User: A glutamate juts from a helix of my target, the YgjP-like metallopeptidase domain-containing protein from Actinobacteria bacterium BACL2 MAG-121220-bin52. How does this nanobody meet it?

Target: MGEEDLYKRSLELLAKYLPECPVKPASVTWRTMSERWGSCTTVERSIRISERLNGAPGYVLDYLLVHELIHLMIADHGPAFEALLARFELGKEASAYLEGYEAGVRAGN

Starting nanobody: EVQLVESGGGLVQAGGSLRLSCAASGRTISTYFMGWFRQAPGKERTFVARISAVLGITYYADSVKGRFTISRDNAKNTVYLQMNSLKPEDTAIYYCAASHVPSRGDDFDYWGQGTQVTVSS

In silico complex, binder last:
């Protein structure tokens, strides 16, 4: 999927899971990343998602998008962040997918 | 909201074994990446071991592979570090850490106070 579709999807997720968020992302883009699945620069409201997720199951992509969208309001991973992320119903399944992907890449480390 | 308390440290002879425990409170750890780090006197804190949240996949620093085993018991809300074949260079303060999955590799958000492990020769 292209970046315009990625951005539209992020807005749908923002409306669904984070309706209290007072801002929209300024950008949501694909990036080549090896150490992370995504990142957010909160002051710029810019979100980057790993290209490895292009073609992943939709719920996995959505989980990562929700994670980075929360950073529009909360910079760290404290209790407030965790409470918001828990709204996403398939979080455990998405985490398992990502853990399996990382294990396949990192083999033996 | 998550509080981590390490225990089980102490003085042990080289070649001996010790099991560290990390009891968590406030939230269940079943959704958290859990890890152990250590800090020797005058050194920076370094990675020892971690266990993934859902699948229980383990990772170890090269210096402890084959000697240390990380495990979790979600029913007791506790993570363990079994340390075998201990060496004097394993002497350090050992810290338990927790992080929310999935986006942050080895970054950890919660840390315990640490427990001292001293390995005498």
């Amino acid at each position: 999927m292209g970046e315009e579709d990625l951005y539209k999807r992020s807005l749908e997720l923002l409306a669904k899971y984070l309706p209290e968020c007072p801002v929209k992302p300024a950008s949501v883009t694909w990036r080549t990343m090896s150490e992370r699945w995504g990142s957010c620069t909160t002051v710029e409201r810019s979100i980057r998602i790993s290209e490895r997720l292009n073609g992943a199951p939709g719920y996995v992509l959505d989980y990562l998008l929700v994670h980075e969208l929360i950073h529009l309001m909360i910079a760290d991973h404290g209790p407030a962040f965790e409470a918001l992320l828990a709204r996403f119903e398939l979080g455990k399944e998405a985490s398992a997918y990502l853990e399996g992907y990382e294990a396949g890449v990192r083999a033996g480390n | 909201e998550v509080q981590l308390v390490e225990s089980g440290g102490g003085l042990v002879q080289a070649g001996g074994s010790l099991r560290l425990s990390c009891a968590a409170s406030g939230r269940t750890i079943s959704t958290y990446f859990m890890g152990w780090f250590r800090q020797a006197p005058g050194k920076e804190r370094t990675f020892v071991a971690r266990i993934s949240a859902v699948l229980g996949i383990t990772y170890y620093a090269d210096s402890v592979k084959g000697r240390f085993t990380i495990s979790r018991d979600n029913a007791k809300n506790t993570v363990y570090l079994q340390m075998n074949s201990l060496k004097p260079e394993d002497t350090a303060i050992y810290y338990c850490a927790a992080s929310h999955v999935p986006s942050r590799g080895d970054d950890f958000d919660y840390w315990g106070q640490g427990t001292q492990v001293t390995v005498s020769s």

Advisor: Numbering each chain sequentially, that is target Glu99, which hydrogen-bonds to the binder's Ser52 and the CDR2 backbone just beyond. All structures and binding effects here are predictions, not measurements. Each mutant is compared with the baseline, the best design so far.

User: Are the binder swaps p.Arg27Asp, p.Leu55Phe, p.Ser103Ile and p.Tyr110Asn expected to increase affinity?

Advisor: No; a decrease is expected. Binder Arg27 forms a salt bridge with target Glu82, which aspartate might repel. The mutant cannot be placed reliably, so no single swap takes the blame.

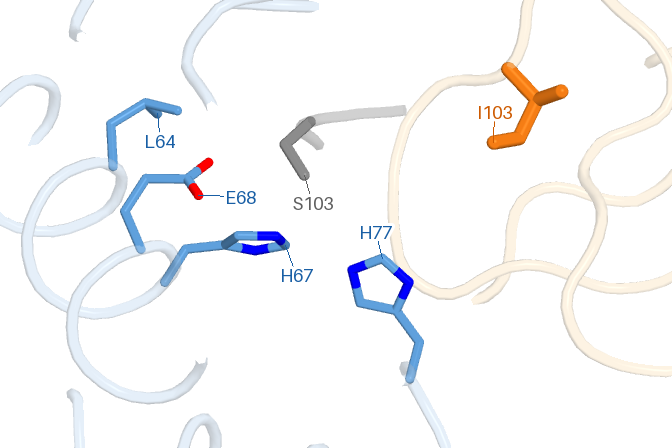
Swap p.Ser103Ile overlaid on the baseline pose, old side chain gray and new orange, with target Leu64, His67, Glu68 and His77 in blue. These views use one predicted model apiece and draw its polar contacts as dashes; the text counts only contacts that most of the models share.

User: Does p.His100Asp disrupt association with the target?

Advisor: Yes, disruption is predicted. Binder His100 rests against target Glu82, so an acid may be repelled in this setting, though the mutant's pose is uncertain.

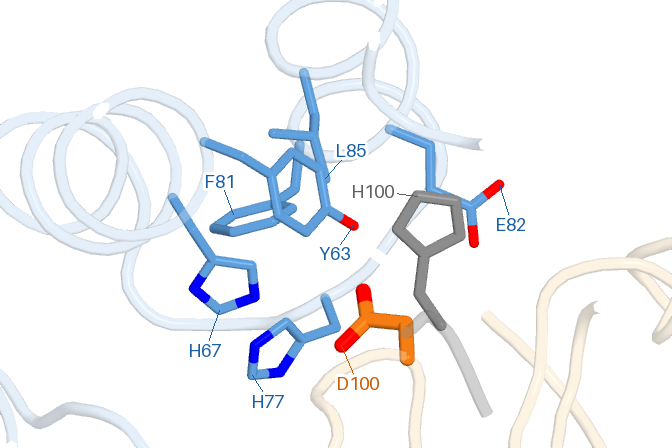
Swap p.His100Asp with target His67, His77 and Glu82.

User: Say whether p.Ser52Thr raises binding.

Advisor: It does in the prediction, and this mutant becomes the baseline. Threonine keeps serine's hydrogen bond and packing with target Glu99, and its extra methyl may steady the loop. Elsewhere, binder Arg104 gains a hydrogen bond to target Ser34's backbone, and binder Asp107 a salt bridge with target Arg36.

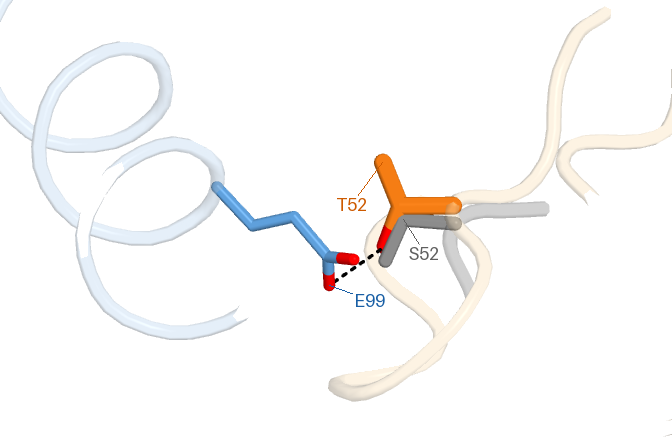
Swap p.Ser52Thr with target Glu99.

User: Are p.Thr52Val, p.Ile57Val, p.Tyr59Gln and p.Val101Ile expected to increase affinity?

Advisor: No; a large decrease is expected, with no dependable pose. Valine has threonine's shape but lacks the hydroxyl that bonds to target Glu99, one plausible cause among the four swaps.

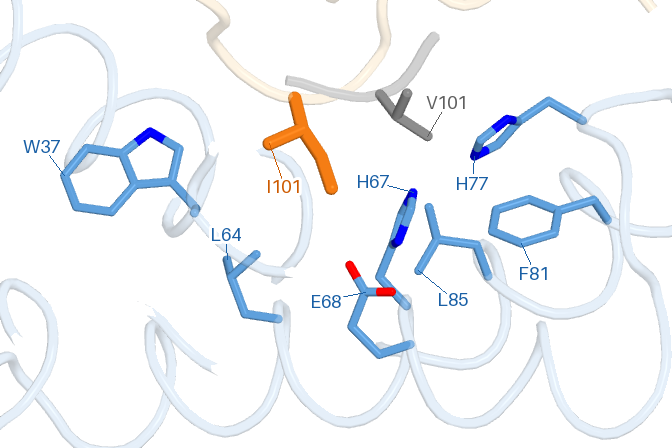
Swap p.Val101Ile with target Trp37, His67 and His77.

User: Do p.Thr28Ser, p.Thr52Asn, p.His100Asp and p.Arg104Leu disrupt association?

Advisor: Yes, severe disruption is predicted. Asparagine may fit target Glu99 less well than threonine, but the new contacts are unresolved and the other swaps could contribute.

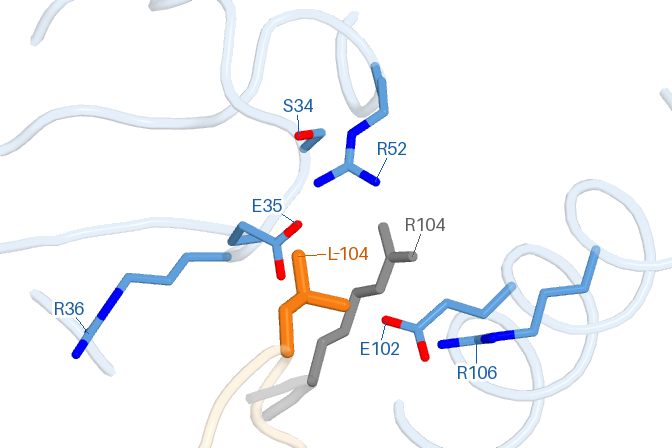
Swap p.Arg104Leu overlaid on the baseline pose, with target Ser34, Glu35 and Glu102.

User: Say whether p.Leu55Ala, p.Tyr59Ser, p.Val101Pro and p.Asp107Met raise binding.

Advisor: They don't; predicted binding falls sharply. No trustworthy pose emerges, but shortening binder Leu55 and Tyr59 probably sacrifices packing against target Ala96 and Arg106, and methionine cannot keep the salt bridge to target Arg36.

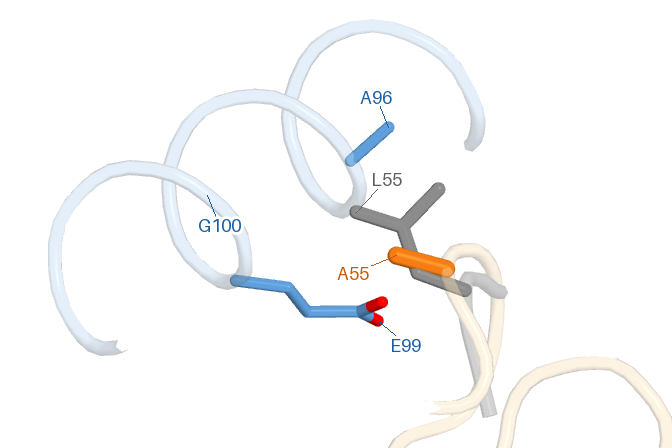
Swap p.Leu55Ala with target Ala96, Glu99 and Gly100.

User: Are p.Arg27Asp, p.Tyr32Gly, p.Val54Pro and p.Arg104Tyr expected to increase affinity?

Advisor: No; a steep decrease is expected, and the placement is unclear. Binder Arg27 and Tyr32 both engage target Glu82, while binder Val54 offers target Glu99 a backbone NH that proline lacks. Any of these losses could matter.

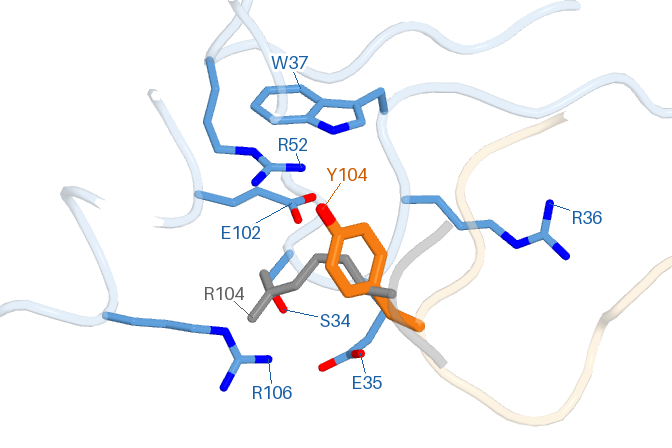
Swap p.Arg104Tyr overlaid on the baseline pose, with target Glu35, Arg36 and Trp37.

User: Does p.Arg104Ala disrupt association?

Advisor: No, predicted association is essentially unaffected, and the baseline stays. Alanine still touches target Glu35 but loses the bond to target Ser34 and packing against target Glu102. Removing a positive charge near target Arg52 and Arg106 may compensate.

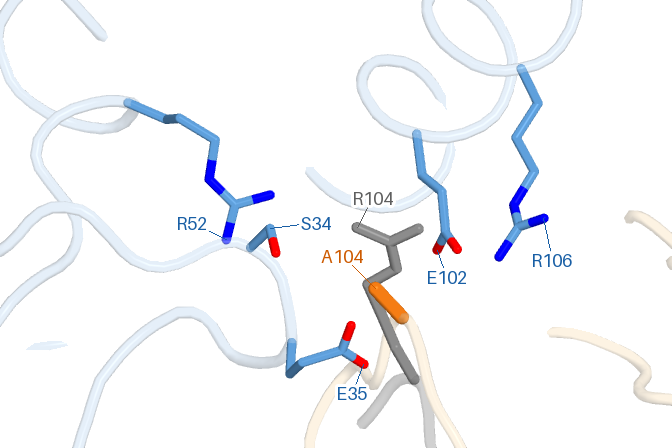
Swap p.Arg104Ala with target Ser34, Glu35, Arg52 and Arg106.

User: Say whether p.Thr31Asn, p.Pro102Ile, p.Ser103Tyr and p.Arg104Tyr raise binding.

Advisor: They do, as modelled, and all four carry forward. Where binder Pro102 only grazes the surface, Ile102 nestles against target Trp37, Leu64 and His67. The tyrosines touch lightly, and binder Asn31 has no steady contact. Better hydrophobic filling is a plausible explanation, though no swap is isolated.

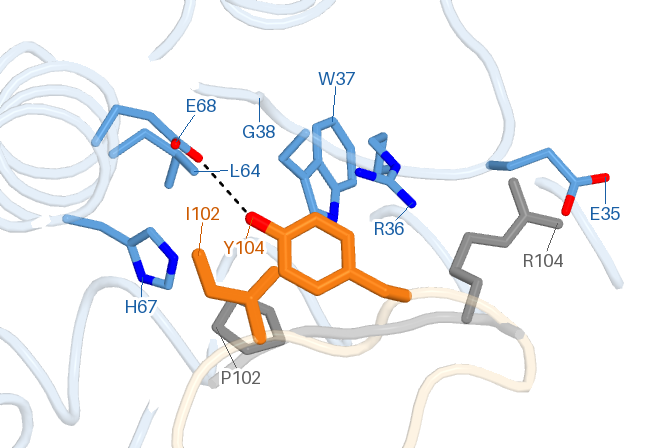
Swaps p.Arg104Tyr and p.Pro102Ile with target Glu35, Trp37, Leu64 and His67.

User: Are p.Phe33Asp, p.Leu55Phe and p.Tyr59Leu expected to increase affinity?

Advisor: No; a large drop is expected, without a reliable pose. Binder Phe33 lies against target Glu99, which might repel aspartate, and leucine cannot reproduce binder Tyr59's hydrogen bond to target Ala103's backbone.

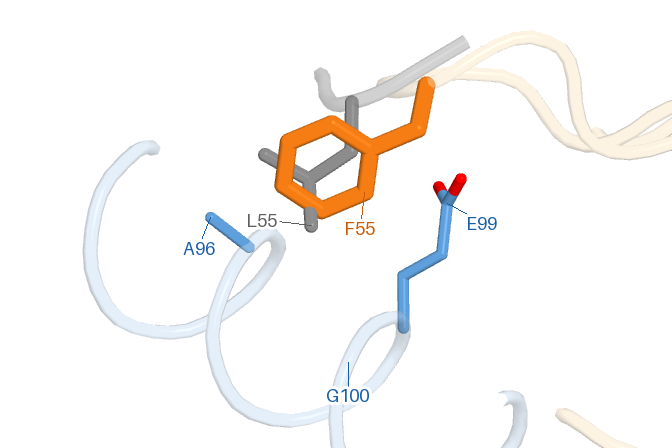
Swap p.Leu55Phe with target Ala96, Glu99 and Gly100.

User: Does p.Asp107Asn disrupt association?

Advisor: No, computed association is about the same, so the baseline stands. The salt bridge with target Arg36 fades to a glancing contact, suggesting that this charge pair is dispensable.

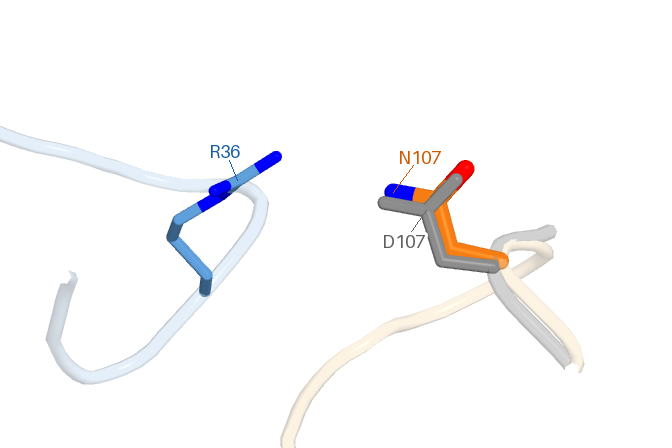
Swap p.Asp107Asn with target Arg36.

User: Say whether p.Arg27His, p.Arg50Gln and p.Tyr59Leu raise binding.

Advisor: They don't; they greatly lower predicted binding. Replacing binder Arg50 removes a like charge near target Arg106, but losing the bonds to target Glu82 and Ala103 may outweigh that. The pose is too uncertain to tell.

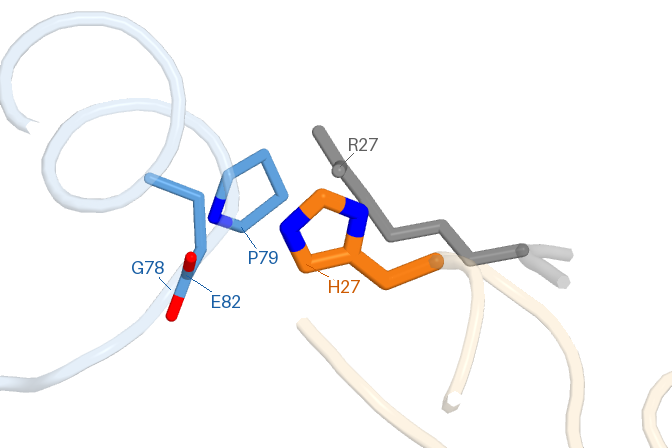
Swap p.Arg27His with target Gly78, Pro79 and Glu82.

User: Is p.Thr52Ile expected to increase affinity?

Advisor: No; a large decrease is expected, with no settled pose. Isoleucine puts hydrocarbon bulk where a hydroxyl bonds to target Glu99. Alongside the valine and asparagine mutants, this suggests a need for a small side chain bearing a hydroxyl.

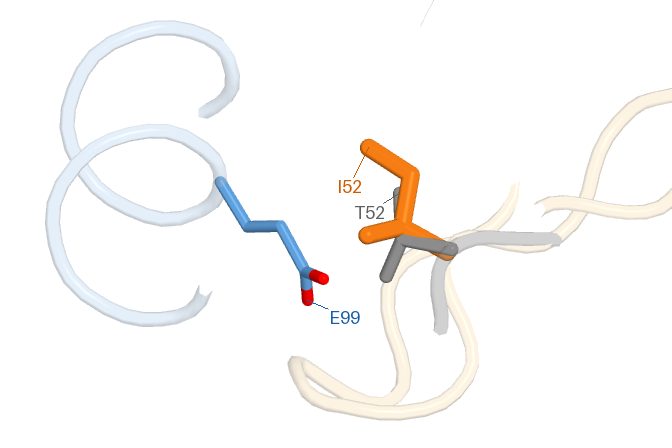
Swap p.Thr52Ile overlaid on the baseline pose, with target Glu99.

User: Do p.Thr28Asn, p.Phe33Pro and p.His100Asp disrupt association?

Advisor: No, predicted association is strongly promoted, making this the baseline. Binder His100 only leans on target His77, whereas Asp100 also hydrogen-bonds to target His67. Binder Pro33 gives up phenylalanine's contact with target Glu99, and binder Arg27 loses its salt bridge, but binder Asn28 and Ser30 gain bonds to target Glu82 and Lys92, respectively. Since p.His100Asp alone sets the starting design back, its value apparently depends on the surrounding swaps.

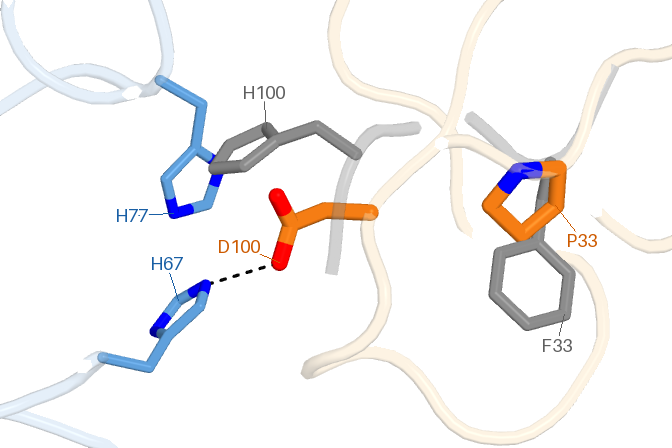
Swaps p.His100Asp and p.Phe33Pro with target His67 and His77, the old binder overlaid on the new pose.

User: Say whether p.Asp100Ser raises binding.

Advisor: It doesn't; modelled binding drops steeply. Serine still touches target His77 but loses the bond to target His67, and the bonds from binder Asn28 and Ser30 vanish too. Aspartate's reach and charge may hold this arrangement together.

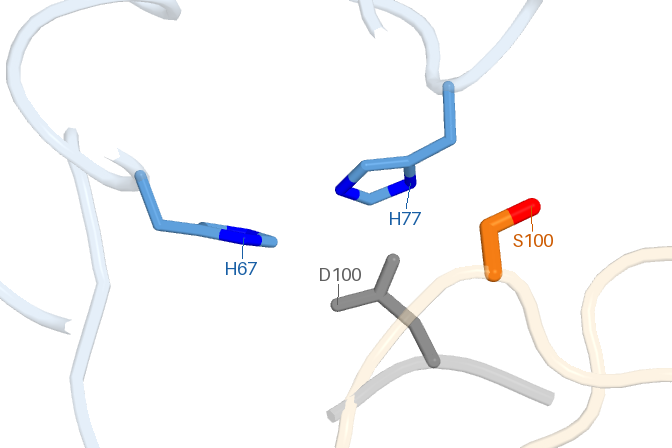
Swap p.Asp100Ser with target His67 and His77.

User: Are p.Gly26Val, p.Val54Tyr and p.Tyr103Lys expected to increase affinity?

Advisor: No; a large decrease is expected. Binder positions 26 and 54 keep their contacts, but lysine loses tyrosine's packing against target His77 and brings positive charge beside target Arg36. That may contribute, as may binder Ser30's lost bonds to target Lys92.

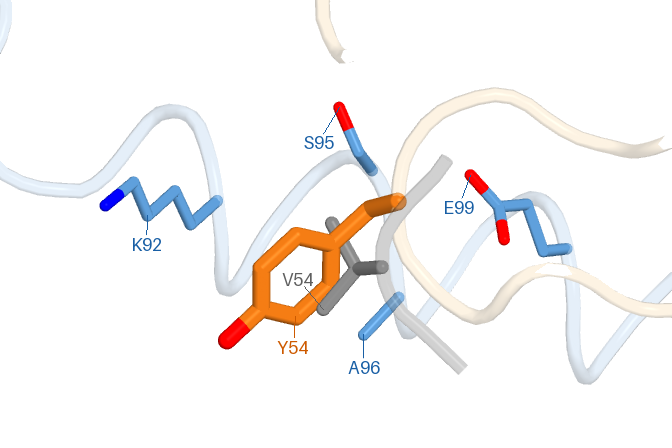
Swap p.Val54Tyr with target Lys92, Ala96 and Glu99.

User: Which design is best overall?

Advisor: The one combining p.Thr28Asn, p.Thr31Asn, p.Phe33Pro, p.Ser52Thr, p.His100Asp, p.Pro102Ile, p.Ser103Tyr and p.Arg104Tyr. It is predicted to bind far better than the start, with a confidently modelled interface.

Final nanobody: EVQLVESGGGLVQAGGSLRLSCAASGRNISNYPMGWFRQAPGKERTFVARITAVLGITYYADSVKGRFTISRDNAKNTVYLQMNSLKPEDTAIYYCAASDVIYYGDDFDYWGQGTQVTVSS

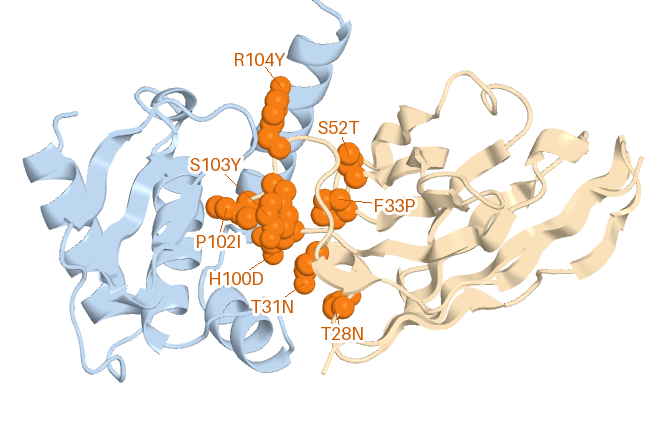
The final complex, target pale blue and binder pale orange, with side chains that differ from the start as orange spheres.

User: What does this target want from a binder?

Advisor: The predictions favor surrounding target Glu99 with hydrogen-bond donors: a small hydroxyl side chain at binder position 52, preferably threonine, and the backbone of positions 53 to 55.

In the final CDR3, they favor binder Asp100 against target His67 and His77, hydrophobic binder Ile102 against target Trp37, and aromatic binder Tyr103 and Tyr104 around target Arg36. CDR1 adds polar contacts to target Glu82 and Lys92. The original charges at binder positions 104 and 107 appear optional.

They disfavor hydrophobic replacements for binder Thr52, and serine in place of binder Asp100. Less certainly, since these swaps come in groups, they argue against proline at binder position 54, replacing binder Arg27 or Tyr59, and putting like charges beside target Glu99 or Arg36.